The target is a YlbF family regulator from Coprobacillaceae. Its site spans several helices, mixing aliphatic and aromatic side chains with polar ones.

Target sequence: MNEKIDNLVCAIKEDQRYINFIEASKLLEREDVHQLLIQYQTVLSKLNELKQFDQYIDNSKIRKELKDIKMQMASDDIIQNYYQCYHELNDLLAHVTHIVFNGISDSLDMTGINL

Starting minibinder, 79 residues: QLSESREAFIILFKIARKLNDKGTNRVKSLLLRQIYKKGRALAKEGDPEALEVFFEAARYFGGDDDDEFKELEEFFEDF

Predicted complex (target, then binder):
């Protein structure tokens, strides 16, 4: 059992979607991209805090700031590549989950992930 | 059937633990979310042991190390 699990983990880590996601994740660490992501999280947190009092507080400036940041992120090739790699990896992992739940230990062989 | 579901969850949690690369837990977190989705689906089908296994998984593998990317992933779901 542990050997079959280790073989599946190795197969996942050798899959191009895993490799692409790891590489895309490293590219997010570039200072300009990382700062944009921090700005997004900061503005989103401010907006979410103010939503509890939306009827009493004008939040149009924060909503505009969030819209501008989202537009910058949508046009950033590194962020959009990460988004694509994220979804492709998620599809791989959903498939792995499906294979394991079908109760077929033979589908977990050393070459079992063919996508 | 119930023992098979429990074994499948255990296998998946072991895989998730081994996907924890140095400096990032993002792949582990994505697999844990797939496990969560499956546990909820089984609970909706009326499998009471699936609920127990899901909560057991949440306690044992709780603590998402990649919280800073959680809101970013929600952003991507809007696309």

Every structure and outcome here is a prediction, with no measurement behind it. Replacements are always in the binder, and the residues they touch are the target's. Each step is compared with the parent sequence, the best design so far.

Binder Leu19 touches target Ile12 and Lys13, and binder Glu71 touches Leu44. Would valine in place of Leu19 and alanine in place of Glu71 make predicted binding weaker or stronger? Stronger, and both are carried forward. Val19 meets target Val9 and makes a backbone hydrogen bond to Tyr18, while Ala71 rests on Tyr40 and Gln41. Smaller side chains may let the helices settle closer.

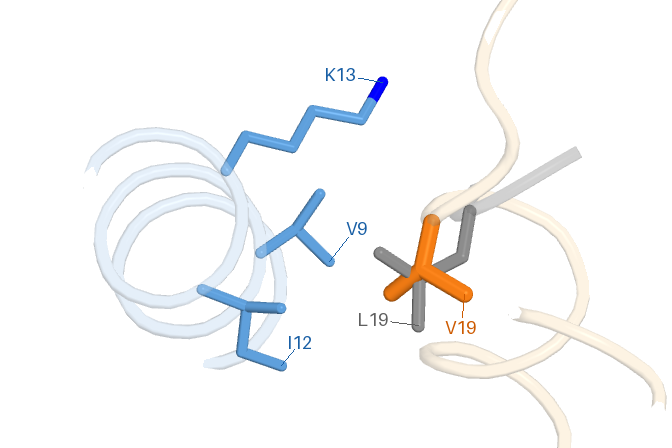
Valine (orange) in place of Leu19 (gray), with target Val9, Ile12 and Lys13 (blue). In every panel, a dashed line is a polar contact in that particular model; the text follows the consensus of the predictions, so the two can differ.

Binder Leu30 lies against target Phe21, Tyr86 and Leu89, and binder Asp78 forms a salt bridge with Lys70. Does glutamate in place of each impair modelled binding? Yes, severely, so the parent sequence stays. Glu30 keeps only Tyr86, adding a hydrogen bond, and Glu78 has no lasting partner. Putting charge into a hydrophobic patch and losing the salt bridge may both be costly.

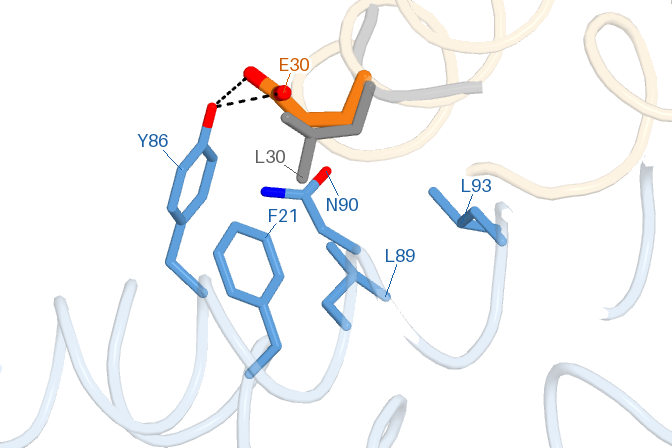
Glutamate in place of Leu30, with target Phe21, Tyr86 and Leu89.

Binder Leu12 contacts target Thr97, Val100 and Phe101, and binder Phe76 contacts Tyr82, Tyr83 and Tyr86. Is predicted binding preserved, improved or reduced with phenylalanine in place of Leu12 and isoleucine in place of Phe76? Greatly reduced, and neither is kept. No reliable bound arrangement emerges, so contacts cannot explain the loss.

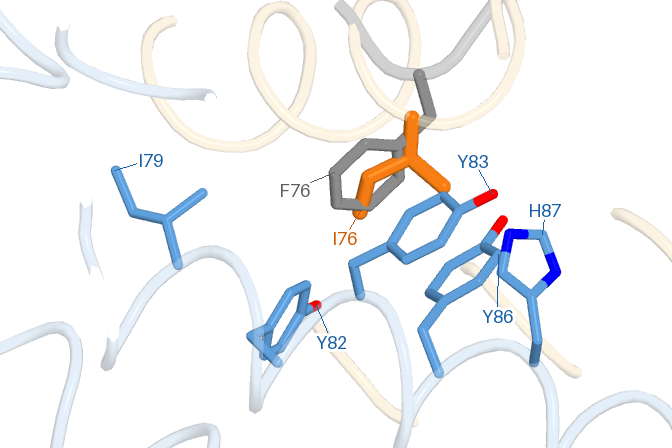
Isoleucine in place of Phe76, with target Tyr82, Tyr83 and Tyr86.

Binder Asp21 touches target Ile22 and makes a backbone hydrogen bond to Tyr18, while binder Arg26 leans on Phe21. Do glutamate in place of Asp21 and methionine in place of Arg26 improve computed binding? No, they are a large regression and are dropped. Met26 still meets Phe21, but Glu21 only grazes Lys13, suggesting that the longer side chain unsettles the binder's loop.

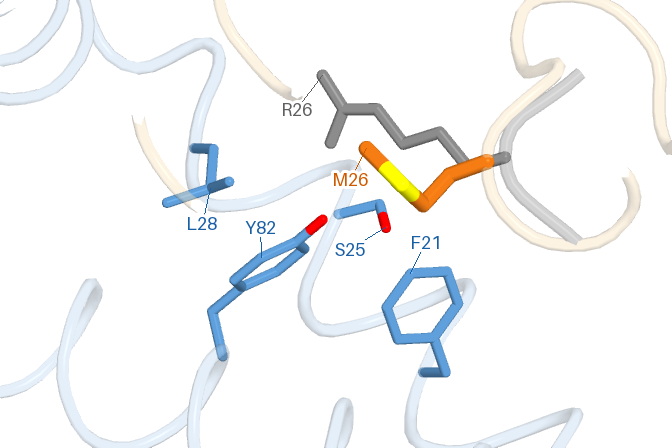
Methionine in place of Arg26, with target Phe21 and Tyr82.

Binder Glu4 just brushes target Ile104, and binder Glu7 has no stable contact. Would proline in place of Glu4 and leucine in place of Glu7 weaken or strengthen predicted binding? Strengthen it, and both join the parent sequence. Pro4 remains marginal, while Leu7 settles against Ile104. This added hydrophobic contact is a plausible cause, though neither replacement is tested alone.

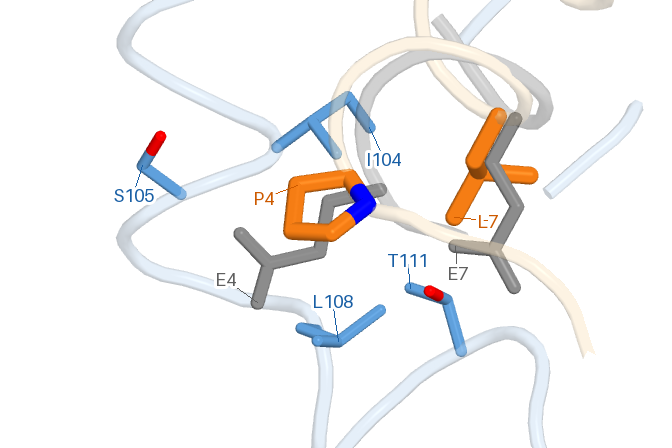
Leucine in place of Glu7 and proline in place of Glu4, with target Ile104, Ser105 and Leu108.

Binder Leu31 touches target Leu93, and binder Phe75 sits among Tyr40, Lys70, Met73 and Ala74. Do phenylalanine in place of Leu31 and tryptophan in place of Phe75 impair expected binding? Yes, and both are set aside. Phe31 adds Val96 and Trp75 adds Ile79, but hydrogen bonds to target Lys13, Tyr40 and Tyr82 disappear. The bulkier rings may push the helices out of position.

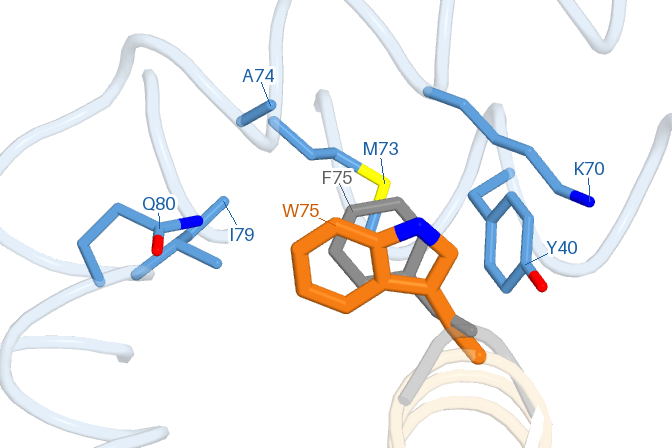
Tryptophan in place of Phe75, with target Tyr40, Met73 and Ile79.

Binder Gln34 rests on target Leu93 and Ala94, and binder Phe76 on Tyr82, Tyr83 and Tyr86. Is modelled binding preserved, improved or reduced with valine in place of Gln34 and leucine in place of Phe76? Sharply reduced, so the parent sequence stands. Val34 keeps the same neighbours, but Leu76 loses Tyr86, and nearby hydrogen bonds to target Tyr82 and Tyr86 vanish. These tyrosines may prefer an aromatic partner.

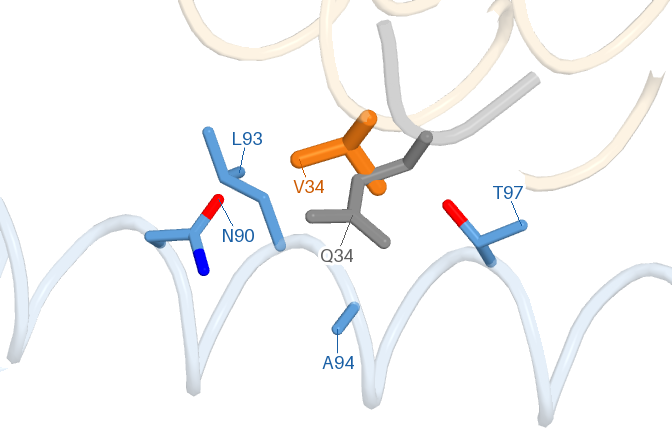
Valine in place of Gln34, with target Asn90, Leu93 and Ala94.

Binder Lys14 touches target Ile5, and binder Val19 contacts Val9, Ile12 and Tyr18. Do threonine in place of Lys14 and leucine in place of Val19 improve predicted binding? No, it is about equal, and the parent sequence is retained. Thr14 still reaches Ile5, and Leu19 returns to Ile12 and Lys13. Position 19 seems to accept either aliphatic residue, so valine may not explain the earlier gain.

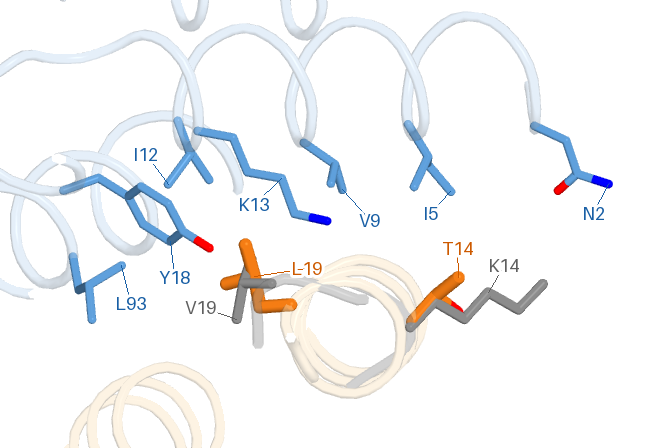
Leucine in place of Val19 and threonine in place of Lys14, with target Ile5, Val9, Ile12 and Lys13.

Binder Lys37 has no consistent partner, while binder Phe76 lies against the target's tyrosine cluster. Would arginine in place of Lys37 and leucine in place of Phe76 make computed binding weaker or stronger? Weaker, and neither is adopted. Arg37 finds no partner either. Leu76 keeps the tyrosine contacts this time, but binder Arg26 and Glu73 again lose their hydrogen bonds to the cluster, suggesting that leucine fits less well than a flat ring.

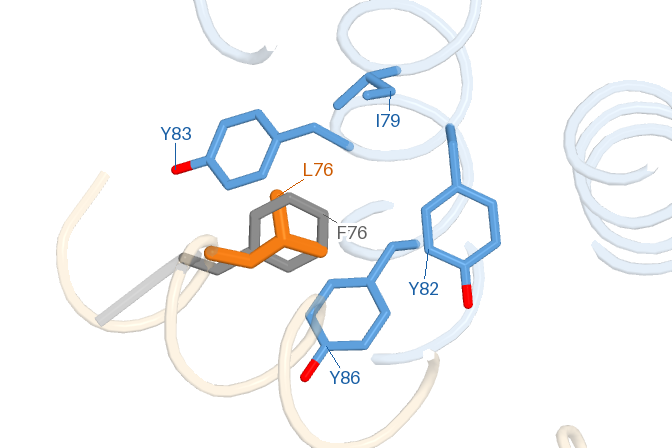
Leucine in place of Phe76, with target Tyr82, Tyr83 and Tyr86.

Binder Ala8 touches target Phe101 and Ile104, and binder Lys38 touches Thr97 and Phe101. Do asparagine in place of Ala8 and phenylalanine in place of Lys38 impair predicted binding? Yes, so both are discarded. Asn8 hydrogen-bonds to Ser105 and Phe38 adds His98, but binder positions 7, 8 and 11 all lose Ile104. A larger, polar residue at position 8 probably disturbs that hydrophobic fit.

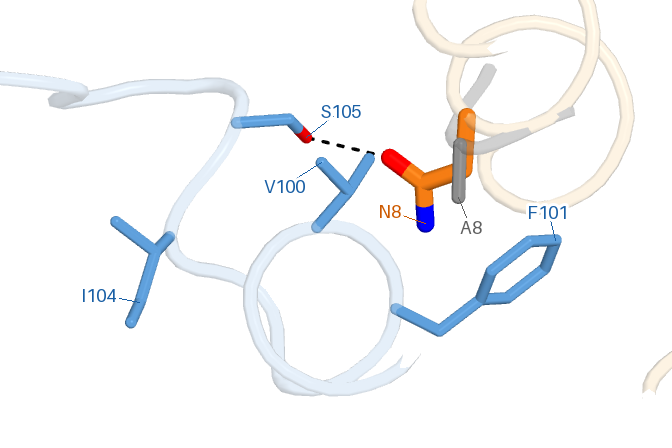
Asparagine in place of Ala8, with target Phe101, Ile104 and Ser105.

Binder Lys38 lies along target Thr97 and Phe101, and binder Glu73 hydrogen-bonds to Tyr86. Is expected binding preserved, improved or reduced with glutamine in place of Lys38 and tyrosine in place of Glu73? Much reduced, leaving the parent sequence unchanged. Gln38 loses Thr97, and Tyr73 touches Tyr86 without the hydrogen bond. Both lysine's reach and glutamate's carboxylate may matter.

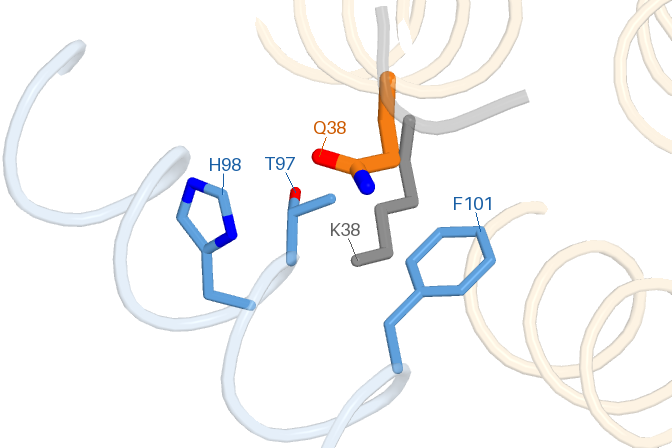
Glutamine in place of Lys38, with target Thr97, His98 and Phe101.

Binder Lys18 forms a salt bridge with target Asp6 and contacts Val9 and Lys13, while binder Arg26 touches Phe21 and hydrogen-bonds to Tyr82. Do tryptophan in place of Lys18 and tyrosine in place of Arg26 improve modelled binding? No, it falls steeply, and neither is kept. The complex is too uncertain to interpret, though rigid rings may substitute poorly for these flexible, charged side chains.

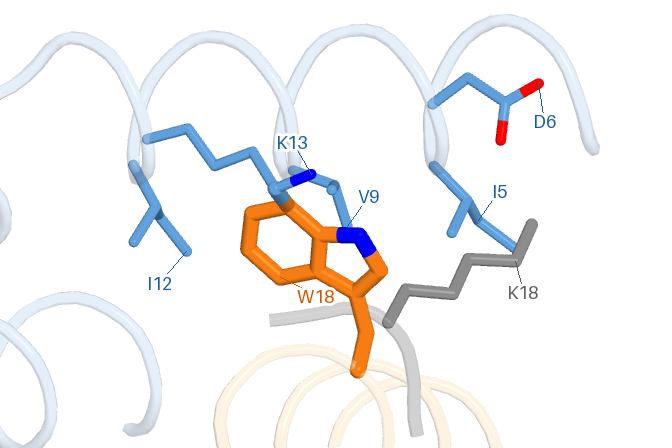
Tryptophan in place of Lys18, with target Asp6, Val9 and Lys13.

Binder Leu12 nestles against target Thr97, Val100 and Phe101, and binder Phe76 against the tyrosine cluster. Would phenylalanine in place of Leu12 and tryptophan in place of Phe76 make predicted binding weaker or stronger? Far weaker, and both are dropped. The binder cannot be placed reliably, as with the earlier Phe12 variant. Crowding at position 12 is a reasonable suspicion, but position 76 changes both times.

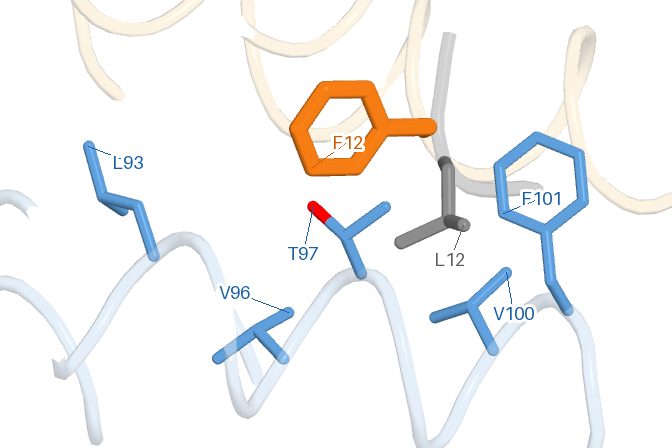
Phenylalanine in place of Leu12, with target Thr97, Val100 and Phe101.

Binder Leu31 meets target Leu93, and binder Phe76 meets Tyr82, Tyr83 and Tyr86. Do glutamine in place of Leu31 and methionine in place of Phe76 impair computed binding? Yes, heavily, so the parent sequence remains. Gln31 still touches Leu93, but Met76 holds no lasting contact, and binder positions 19 to 21 lose contacts too. Removing the ring while adding polarity beside a leucine may shift the whole binder.

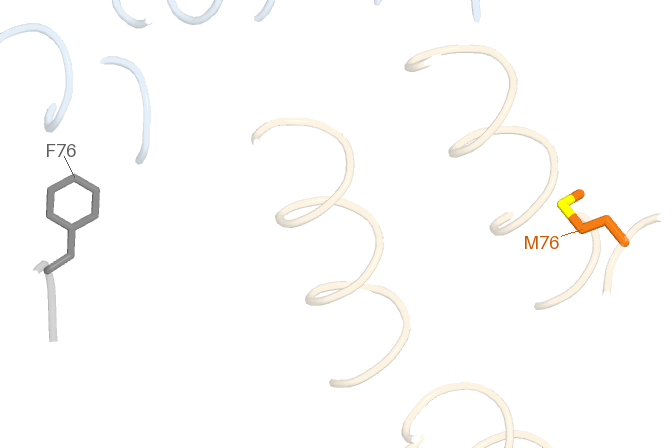
Methionine in place of Phe76, with the old binder laid onto the new pose and no target residues drawn.

Binder Ala8 sits against target Phe101 and Ile104, and binder Glu68 against Leu37. Is predicted binding preserved, improved or reduced with glutamine in place of Ala8 and lysine in place of Glu68? Reduced, and neither goes forward. Gln8 hydrogen-bonds to the backbone of Phe101, and Lys68 forms a salt bridge with Glu29. However, binder positions 7 and 8 again lose Ile104, which may outweigh the polar gains.

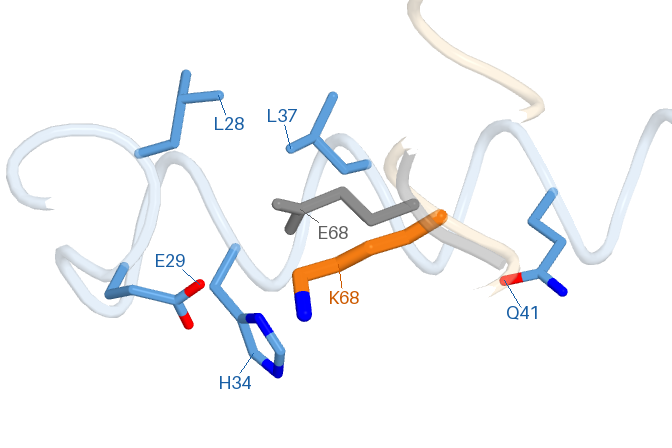
Lysine in place of Glu68, with target Glu29, His34 and Leu37.

Binder Lys18 pairs with target Asp6, and binder Phe75 contacts Tyr40, Lys70, Met73 and Ala74. Do methionine in place of Lys18 and serine in place of Phe75 improve expected binding? No, they are a major regression and are left behind. Met18 touches Asp6 but cannot form the salt bridge, and Ser75 retains only Tyr40. Lost charge pairing and lost hydrophobic surface probably both contribute.

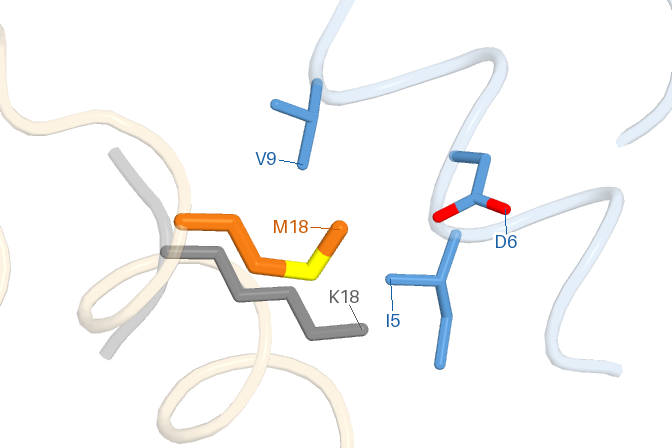
Methionine in place of Lys18, with target Ile5, Asp6 and Val9.

The best design overall has proline in place of Glu4, leucine in place of Glu7, valine in place of Leu19 and alanine in place of Glu71. It is predicted to bind better than the starting design, with a confidently modelled interface.

Final sequence: QLSPSRLAFIILFKIARKVNDKGTNRVKSLLLRQIYKKGRALAKEGDPEALEVFFEAARYFGGDDDDEFKALEEFFEDF

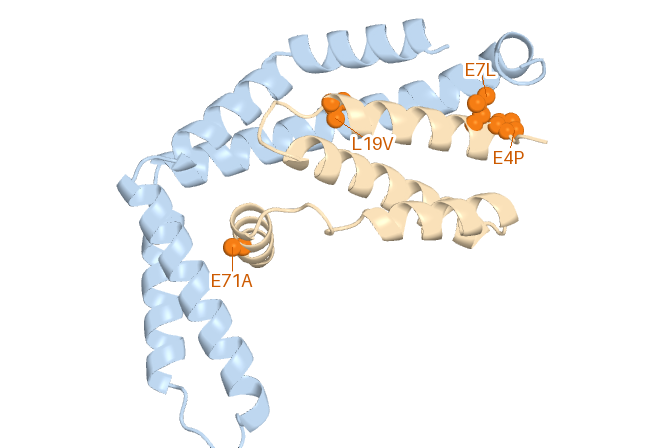
The whole final complex, with the target pale blue, the binder pale orange and side chains that differ from the start as orange spheres.

Since replacements come in pairs, the preferences of single positions are inferences. The predictions favor compact hydrophobic residues against the target's Val100, Phe101 and Ile104 patch: leucine at binder positions 7 and 12, and alanine at 8. They also favor leucines at 30 and 31 facing target Phe21, Leu89 and Leu93, and phenylalanines at 75 and 76, beside target Tyr40 and the tyrosine cluster respectively. Valine or leucine serves at 19, and alanine suits 71.

Around this core, the predictions favor keeping binder Lys18 paired with target Asp6, binder Arg26 and Glu73 bonded to the target's tyrosines, and binder Asp21 and Lys38 as they are. They disfavor polar residues in the hydrophobic patches, extra bulk at 8, 12 or 31, and the tested alternatives to phenylalanine at 75 and 76, even when new contacts appear.